# A nanobody against the Na(+)/K(+)-exchanging ATPase

A leucine in a surface loop, set between a proline and a glutamate, marked the site on this target, a portion of an ecdysozoan Na(+)/K(+)-exchanging ATPase. Other loops and two short helical stretches completed the surface. All structures and outcomes described here were computed, not measured, and real binding may differ.

Target sequence: MVPHYAVCIRDGEKMNLKVEELTLGDLIDVKLGDRLPADIRIIDSKNFKVDNSSLTGESEPQSRSREFTHENPLETKNIAFFSTHAVEGTAKGIVIKTGDSTVMGRIAGLASGLERGETPISREISHFSFI

Starting nanobody: QVQLVESGGGLVQAGGSLRLSCAASRRSRSLLTLAWFRQAPGKEREFVAKIQRIFDYTTYGDSVKGRFTISRDNAEYLVYLQMDSLKPEDTAVYYCAAVRGLITRNRASSYDYWGQGTQVTVSS

Numbering runs sequentially along each chain, not by an antibody scheme. At the start, the binder's CDR2 lay against the target's His70–Leu74 loop and Val103–Leu110 helix. CDR3 also reached target Leu74, along with Leu55 and nearby glutamates, while CDR1 met target Ile107 and Ala111. Each step mutated the best design so far, called the parent.

## Step 1: Arg29→Tyr and Leu102→Asp

Swapped into the parent, Arg29→Tyr and Leu102→Asp severely impaired predicted binding. In CDR1, Arg29 had only grazed target Leu110. In CDR3, Leu102 had made a backbone-to-backbone hydrogen bond with target Leu55 and rested against target Leu74. The variant could not be placed reliably. A carboxylate beside a leucine was a plausible cause, though the pair did not isolate it.

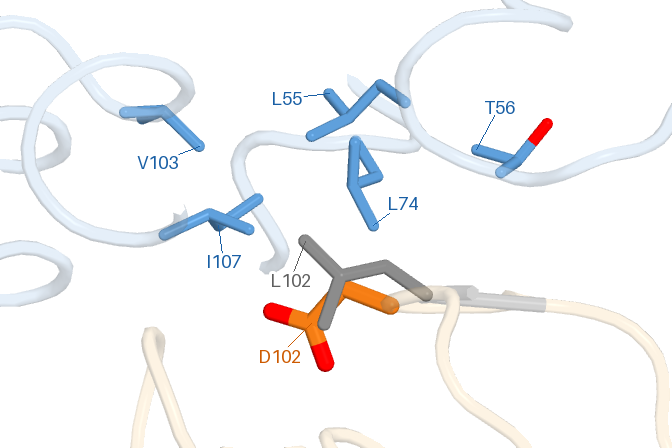
Binder Leu102→Asp near target Leu55, Leu74 and Ile107, with the old side chain gray, the new one orange and target residues blue. Only one of the repeated predictions is pictured each time, with dashes for its possible hydrogen bonds; the description keeps to bonds found in a majority of the models.

## Step 2: Leu32→Ile and Tyr57→Lys

Carrying Leu32→Ile and Tyr57→Lys, the binder was predicted to attach far less firmly. In CDR1, Ile32 kept the contact with target Ile107 and added Leu110. In CDR2, Tyr57 had lain along target His70, Glu71 and Asn72, but lysine only brushed the last two. Binder Gln52 also lost its hydrogen bond to target Asn72, and binder Phe55 left target Phe81. A flexible cation apparently could not replace a flat ring, even beside a glutamate.

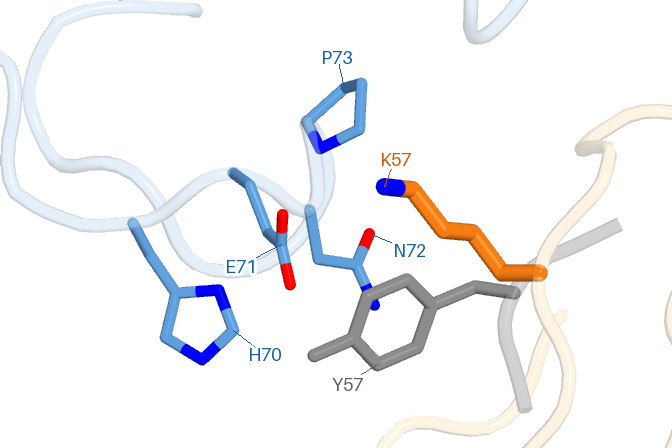
Binder Tyr57→Lys beside target His70, Glu71, Asn72 and Pro73.

## Step 3: Gln52→Leu and Phe55→His

For Gln52→Leu with Phe55→His, the result was a large loss in computed binding. Both sat in CDR2, where Gln52 had hydrogen-bonded to target Asn72, and Phe55 had touched target Pro73, Leu74, Phe81, Val103, Ile121 and Ser122. No dependable pose emerged. Leucine cannot make a side-chain hydrogen bond, and histidine brought polarity to a mostly nonpolar patch, so either could have been responsible.

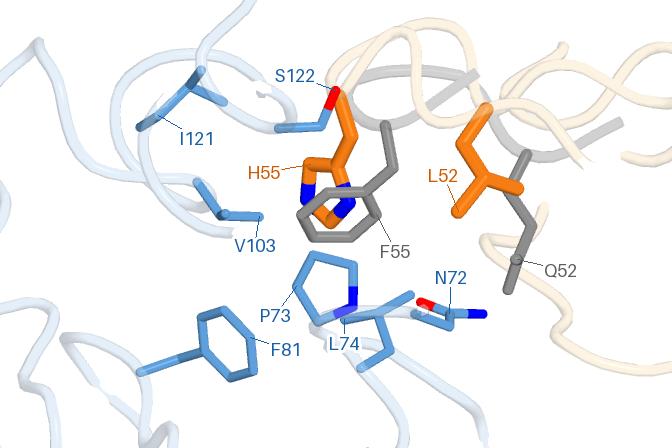
Binder Gln52→Leu and Phe55→His with target Asn72, Pro73, Leu74, Phe81 and Val103.

## Step 4: Leu32→Phe and Tyr57→Arg

The Leu32→Phe and Tyr57→Arg variant bound far worse in the prediction. Binder Leu32 had met target Ile107, and binder Tyr57 had covered target His70 to Asn72, but the new complex was too uncertain to read. Crowding by phenylalanine and loss of the tyrosine ring were both possible explanations.

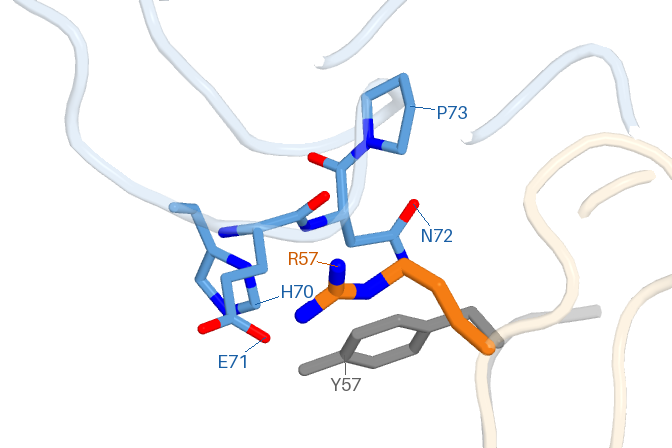
Binder Tyr57→Arg, laid onto the parent's pose, beside target His70 to Pro73.

## Step 5: Phe55→Asn and Arg105→Leu

Grafting Phe55→Asn and Arg105→Leu onto the parent loosened its modelled grip. Binder Asn55 exchanged the ring's broad packing for a hydrogen bond to target Asn72. In CDR3, Leu105 still touched target Glu58 but could not keep arginine's salt bridge to Glu60. The binder moved, and its Ile54 gained a backbone hydrogen bond to target Arg106. The new bonds seemingly did not repay what was lost, and the starting design remained the parent.

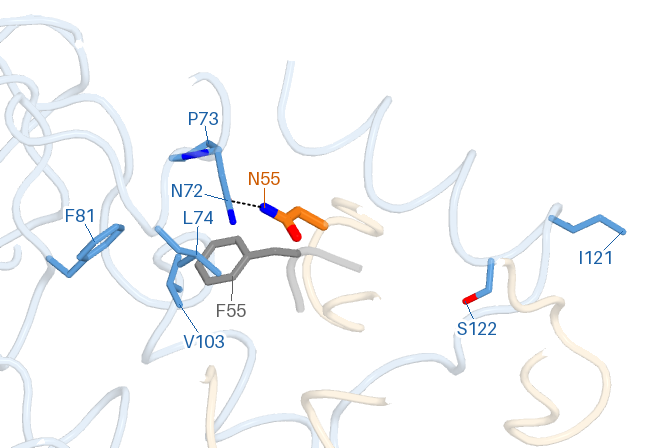
Binder Phe55→Asn among target Asn72, Pro73, Leu74, Phe81 and Val103.

## Step 6: Gly101→Thr and Arg107→Asp

With Gly101→Thr and Arg107→Asp, both in CDR3, predicted affinity went up. Glycine had scarcely reached target Leu55 and Thr56, whereas threonine sat against Thr56 and hydrogen-bonded to its backbone. Binder position 107 had no lasting contact in either form. The contacts pointed to the threonine, although an indirect effect of the charge reversal remained possible. Both mutations were carried forward.

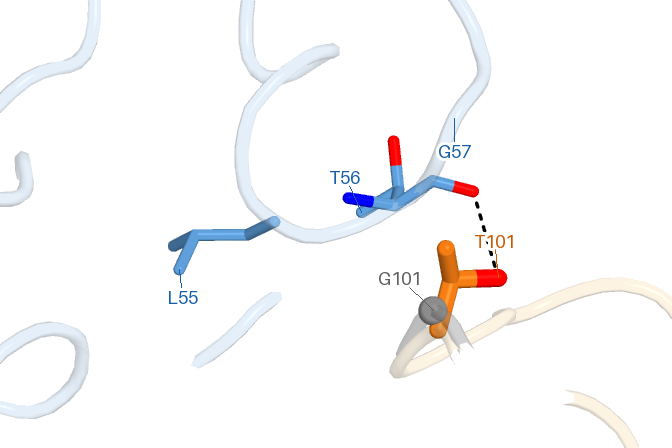
Binder Gly101→Thr beside target Leu55, Thr56 and Gly57.

## Step 7: Tyr57→Gln and Leu102→Thr

Introduced into the new parent, Tyr57→Gln and Leu102→Thr sharply weakened expected binding. Binder Tyr57 had covered target Glu71 and Asn72, and binder Leu102 had linked target Leu55 and Leu74. The variant had no trustworthy placement. Threonine could in principle keep the backbone hydrogen bond, so lost packing surface at one or both positions was a reasonable inference.

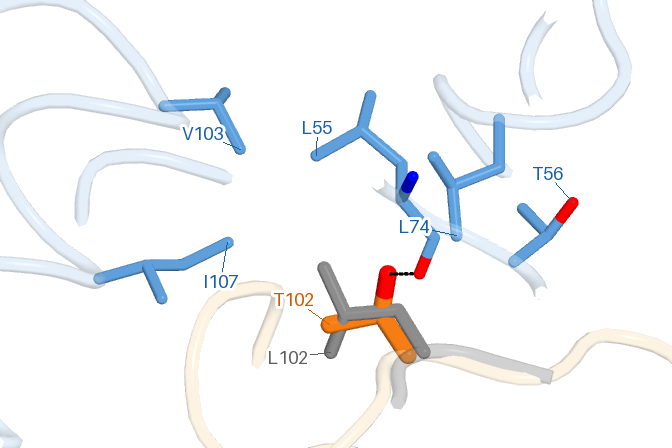
Binder Leu102→Thr near target Leu55, Leu74, Val103 and Ile107.

## Step 8: Thr104→Leu

Carrying Thr104→Leu, the binder was expected to attach about as firmly as the parent. This CDR3 residue kept its contacts with target Leu74 and Glu75 and extended to Thr56 and Glu58. However, binder Thr101 lost its hydrogen bond to the target backbone. The two effects may have cancelled, and the mutation was not kept.

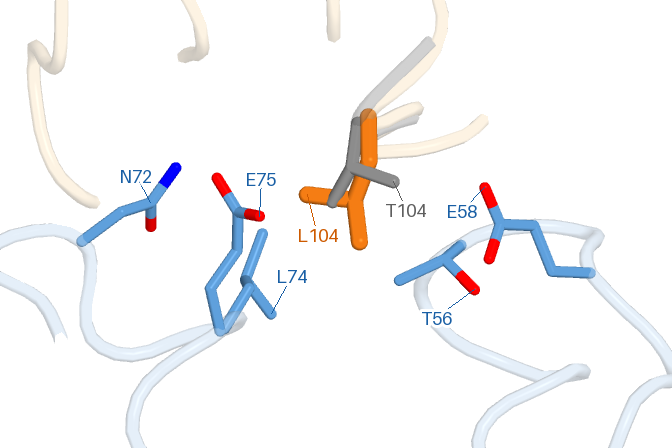
Binder Thr104→Leu with target Thr56, Glu58, Leu74 and Glu75.

## Step 9: Arg29→Val and Arg105→Lys

For Arg29→Val with Arg105→Lys, computed binding was roughly level with the parent. In that parent, binder Arg29 lay against target Leu110, Ala111 and Gly113 and hydrogen-bonded to the Ala111 backbone. Valine, in a shifted pose, met target Leu110 and Leu114. Binder Lys105 stayed against target Glu58, with a backbone hydrogen bond replacing the salt bridge arginine had made there. Both arginines appeared replaceable, but the parent was retained.

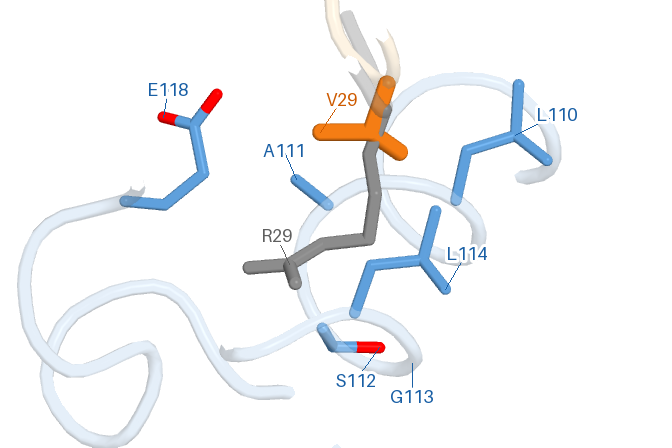
Binder Arg29→Val near target Leu110, Ala111, Gly113 and Leu114.

## Step 10: Thr101→Leu and Ile103→Ser

The Thr101→Leu and Ile103→Ser variant was predicted to bind better. Binder Leu101 gave up the hydrogen bond to target Thr56 but lay across both Thr56 and Gly57. Binder position 103 only skimmed target Thr56 before and after. As the pose shifted, binder Leu102 gained target Ile107, while binder Ile54 and Arg105 lost their packing against target Leu110 and Glu58, respectively. Better seating of CDR3 may have explained the gain, which belonged to the pair. Both mutations joined the parent.

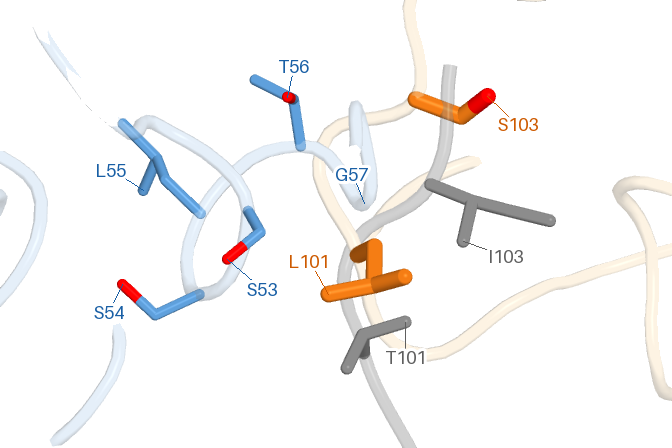
Binder Thr101→Leu and Ile103→Ser along target Ser53 to Gly57.

## Step 11: Phe55→Tyr and Tyr57→Phe

Grafting Phe55→Tyr and Tyr57→Phe onto the parent left its modelled grip essentially unchanged. Binder position 55 still met target Pro73, Leu74 and Val103, and binder position 57 still covered target His70 to Asn72. The pose moved, and target Glu58 exchanged its salt bridge with binder Arg105 for a hydrogen bond with binder Thr104. At position 57, the ring seemed to matter more than the hydroxyl. Neither mutation was kept.

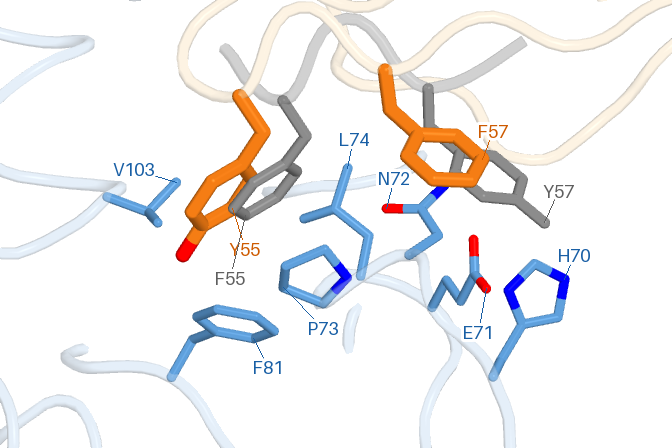
Binder Phe55→Tyr and Tyr57→Phe with target His70 to Leu74, Phe81 and Val103.

## Step 12: Tyr57→Gln and Leu101→Trp

With Tyr57→Gln and Leu101→Trp, predicted affinity went down. Binder Gln57 held on to target Asn72 but lost His70 and Glu71. Tryptophan widened leucine's footprint to target Ser54 and Leu55, yet binder Leu102 lost target Ile107. The result fitted the earlier losses without a ring at binder position 57, though the bulky indole might also have displaced CDR3.

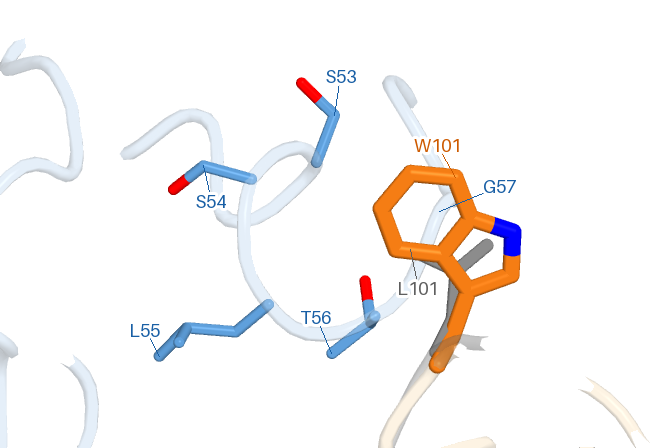
Binder Leu101→Trp along target Ser53 to Gly57.

## Step 13: Leu101→Ile

Swapped into the parent, Leu101→Ile made no clear difference to computed binding. Isoleucine kept target Thr56 and lost Gly57, while binder Thr104 picked up a contact with target Thr56. Either aliphatic shape appeared adequate, and leucine stayed.

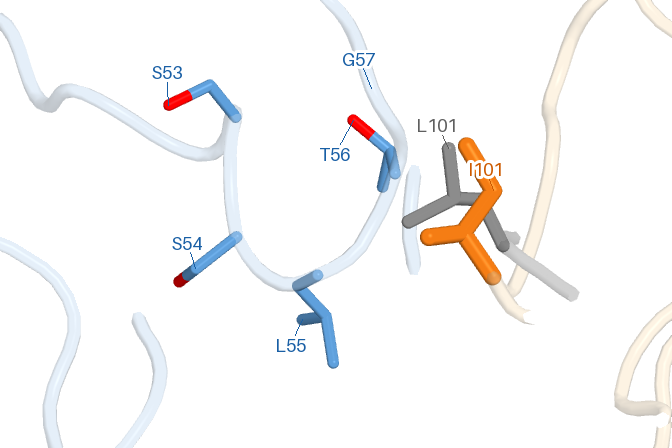
Binder Leu101→Ile beside target Leu55, Thr56 and Gly57.

## Step 14: Phe55→Val

Carrying Phe55→Val alone, the binder was predicted to attach more firmly. The ring had touched target Pro73, Leu74 and Val103, whereas valine touched only Leu74, so its own contacts did not explain the gain. The pose shifted, however, and binder Ile54 regained target Leu110. A smaller side chain that remained nonpolar may have let CDR2 settle better against the helix. Valine was carried forward.

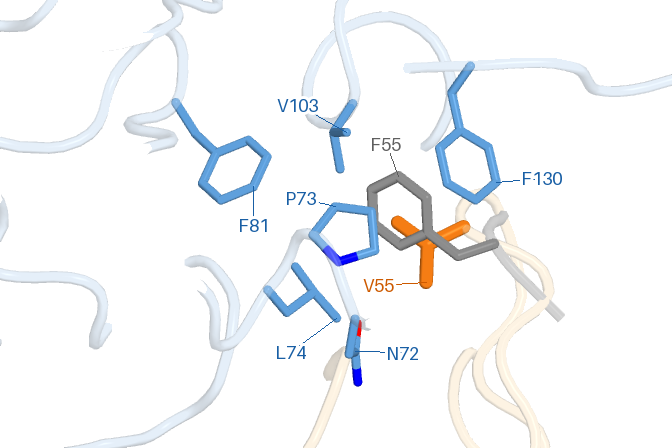
Binder Phe55→Val among target Pro73, Leu74, Phe81 and Val103.

## Step 15: Leu101→Ile

For Leu101→Ile in the updated parent, the predicted result was again near parity. Both side chains rested on target Thr56. The binder shifted, gaining a hydrogen bond from its Thr104 to target Glu58 and losing the salt bridge from its Arg105. That exchange appeared about even, and leucine was retained.

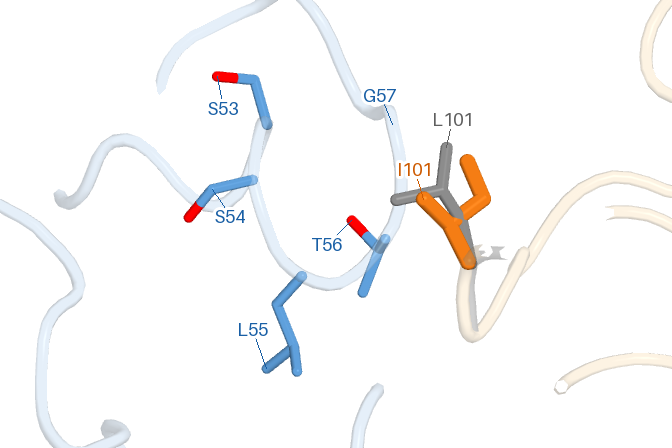
Binder Leu101→Ile with target Ser53 to Gly57.

## Step 16: Asp56→Asn and Ser103→Arg

The Asp56→Asn and Ser103→Arg variant bound about the same in the model. In CDR2, Asp56 had no consistent partner, and asparagine only grazed target Glu118 and Ser122. Binder Arg103 turned serine's faint contact with target Thr56 into a hydrogen bond to its backbone. Competition from water may have limited that bond's value. Neither mutation was adopted.

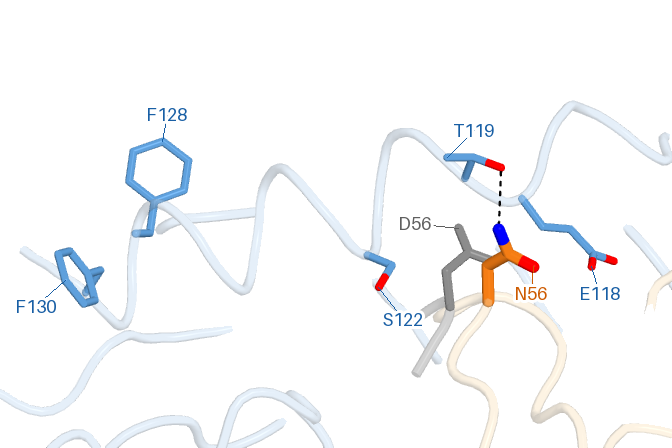
Binder Asp56→Asn near target Glu118, Thr119 and Ser122.

## Step 17: Arg29→Ser and Arg100→Lys

Grafting Arg29→Ser and Arg100→Lys onto the parent left its expected grip much as it was. Binder Arg29 had leaned on target Gly113, while serine met target Leu110 and hydrogen-bonded to its backbone. Position 100 in CDR3 had no stable contact with either side chain. One peripheral contact seemingly replaced another, and the parent stood.

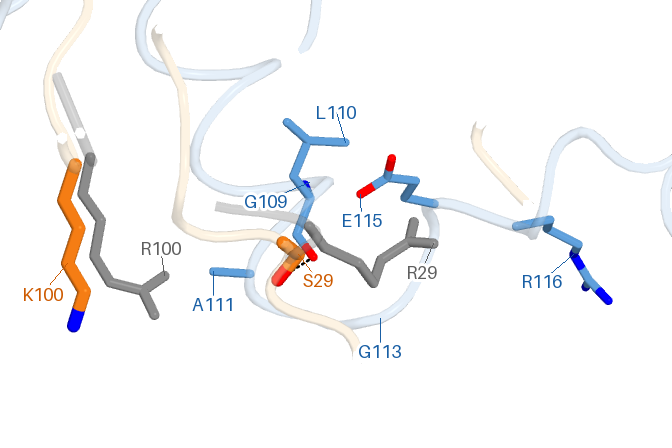
Binder Arg29→Ser and Arg100→Lys, with target Leu110, Ala111 and Gly113.

## Step 18: Arg29→Tyr

With Arg29→Tyr alone, predicted affinity stayed about flat. The side chain's contact moved from target Gly113 to Leu110, and the mutation was not kept. Its tolerance here suggested that Leu102→Asp had caused the loss in step 1, although the parents differed.

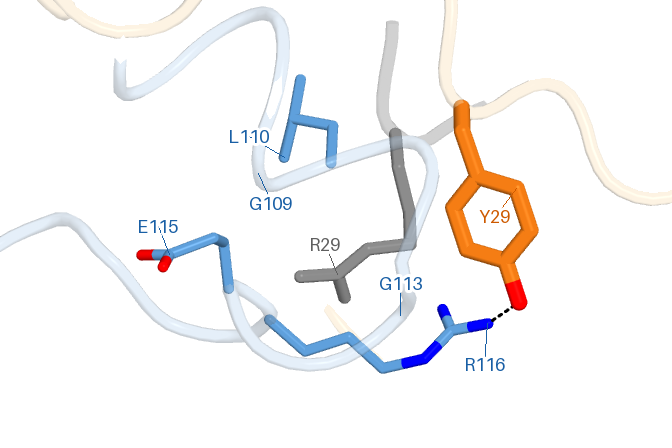
Binder Arg29→Tyr near target Leu110, Gly113 and Glu115.

## The resulting design

The best design came from step 14. It differed from the start by Phe55→Val, Gly101→Leu, Ile103→Ser and Arg107→Asp, and it was predicted to bind far better, with a confidently modelled interface.

Final sequence: QVQLVESGGGLVQAGGSLRLSCAASRRSRSLLTLAWFRQAPGKEREFVAKIQRIVDYTTYGDSVKGRFTISRDNAEYLVYLQMDSLKPEDTAVYYCAAVRLLSTRNDASSYDYWGQGTQVTVSS

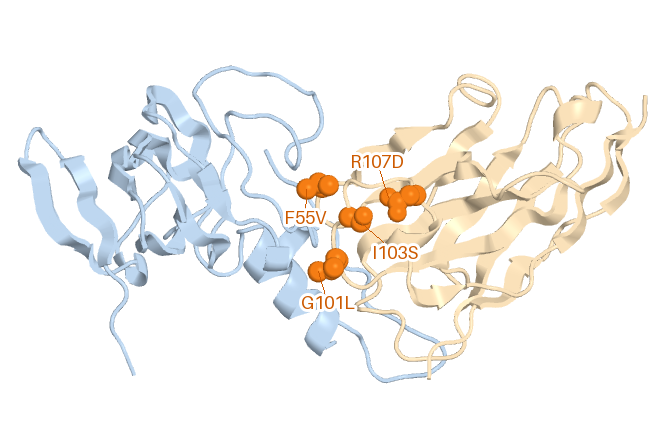
The whole final complex, with the target pale blue, the binder pale orange and side chains that differ from the start as orange spheres.

## What the predictions favored

The predictions favored nonpolar packing around target Leu74 and Ile107. Binder Leu102 touched both while hydrogen-bonding through its backbone to target Leu55, and binder Leu32 and Ile54 lay against the Ile107 helix. At binder position 55, a compact valine did better than phenylalanine, the only gain traced to a single mutation. At binder position 101, leucine or isoleucine suited target Thr56.

The target's His70–Asn72 stretch appeared to want an aromatic ring at binder position 57, with binder Gln52 supplying a hydrogen bond. Binder Thr104 and Arg105 met target Glu75 and Glu58 but tolerated leucine and lysine, respectively. Binder positions 29 and 103 accepted varied side chains.

The predictions argued against charged or small polar residues at binder position 102, against removing the ring at 57, and against asparagine or histidine at 55 or leucine at 52. Each of those cautions rested on paired mutations. Added contacts alone were an unreliable guide, since several variants gained them without any rise in predicted binding.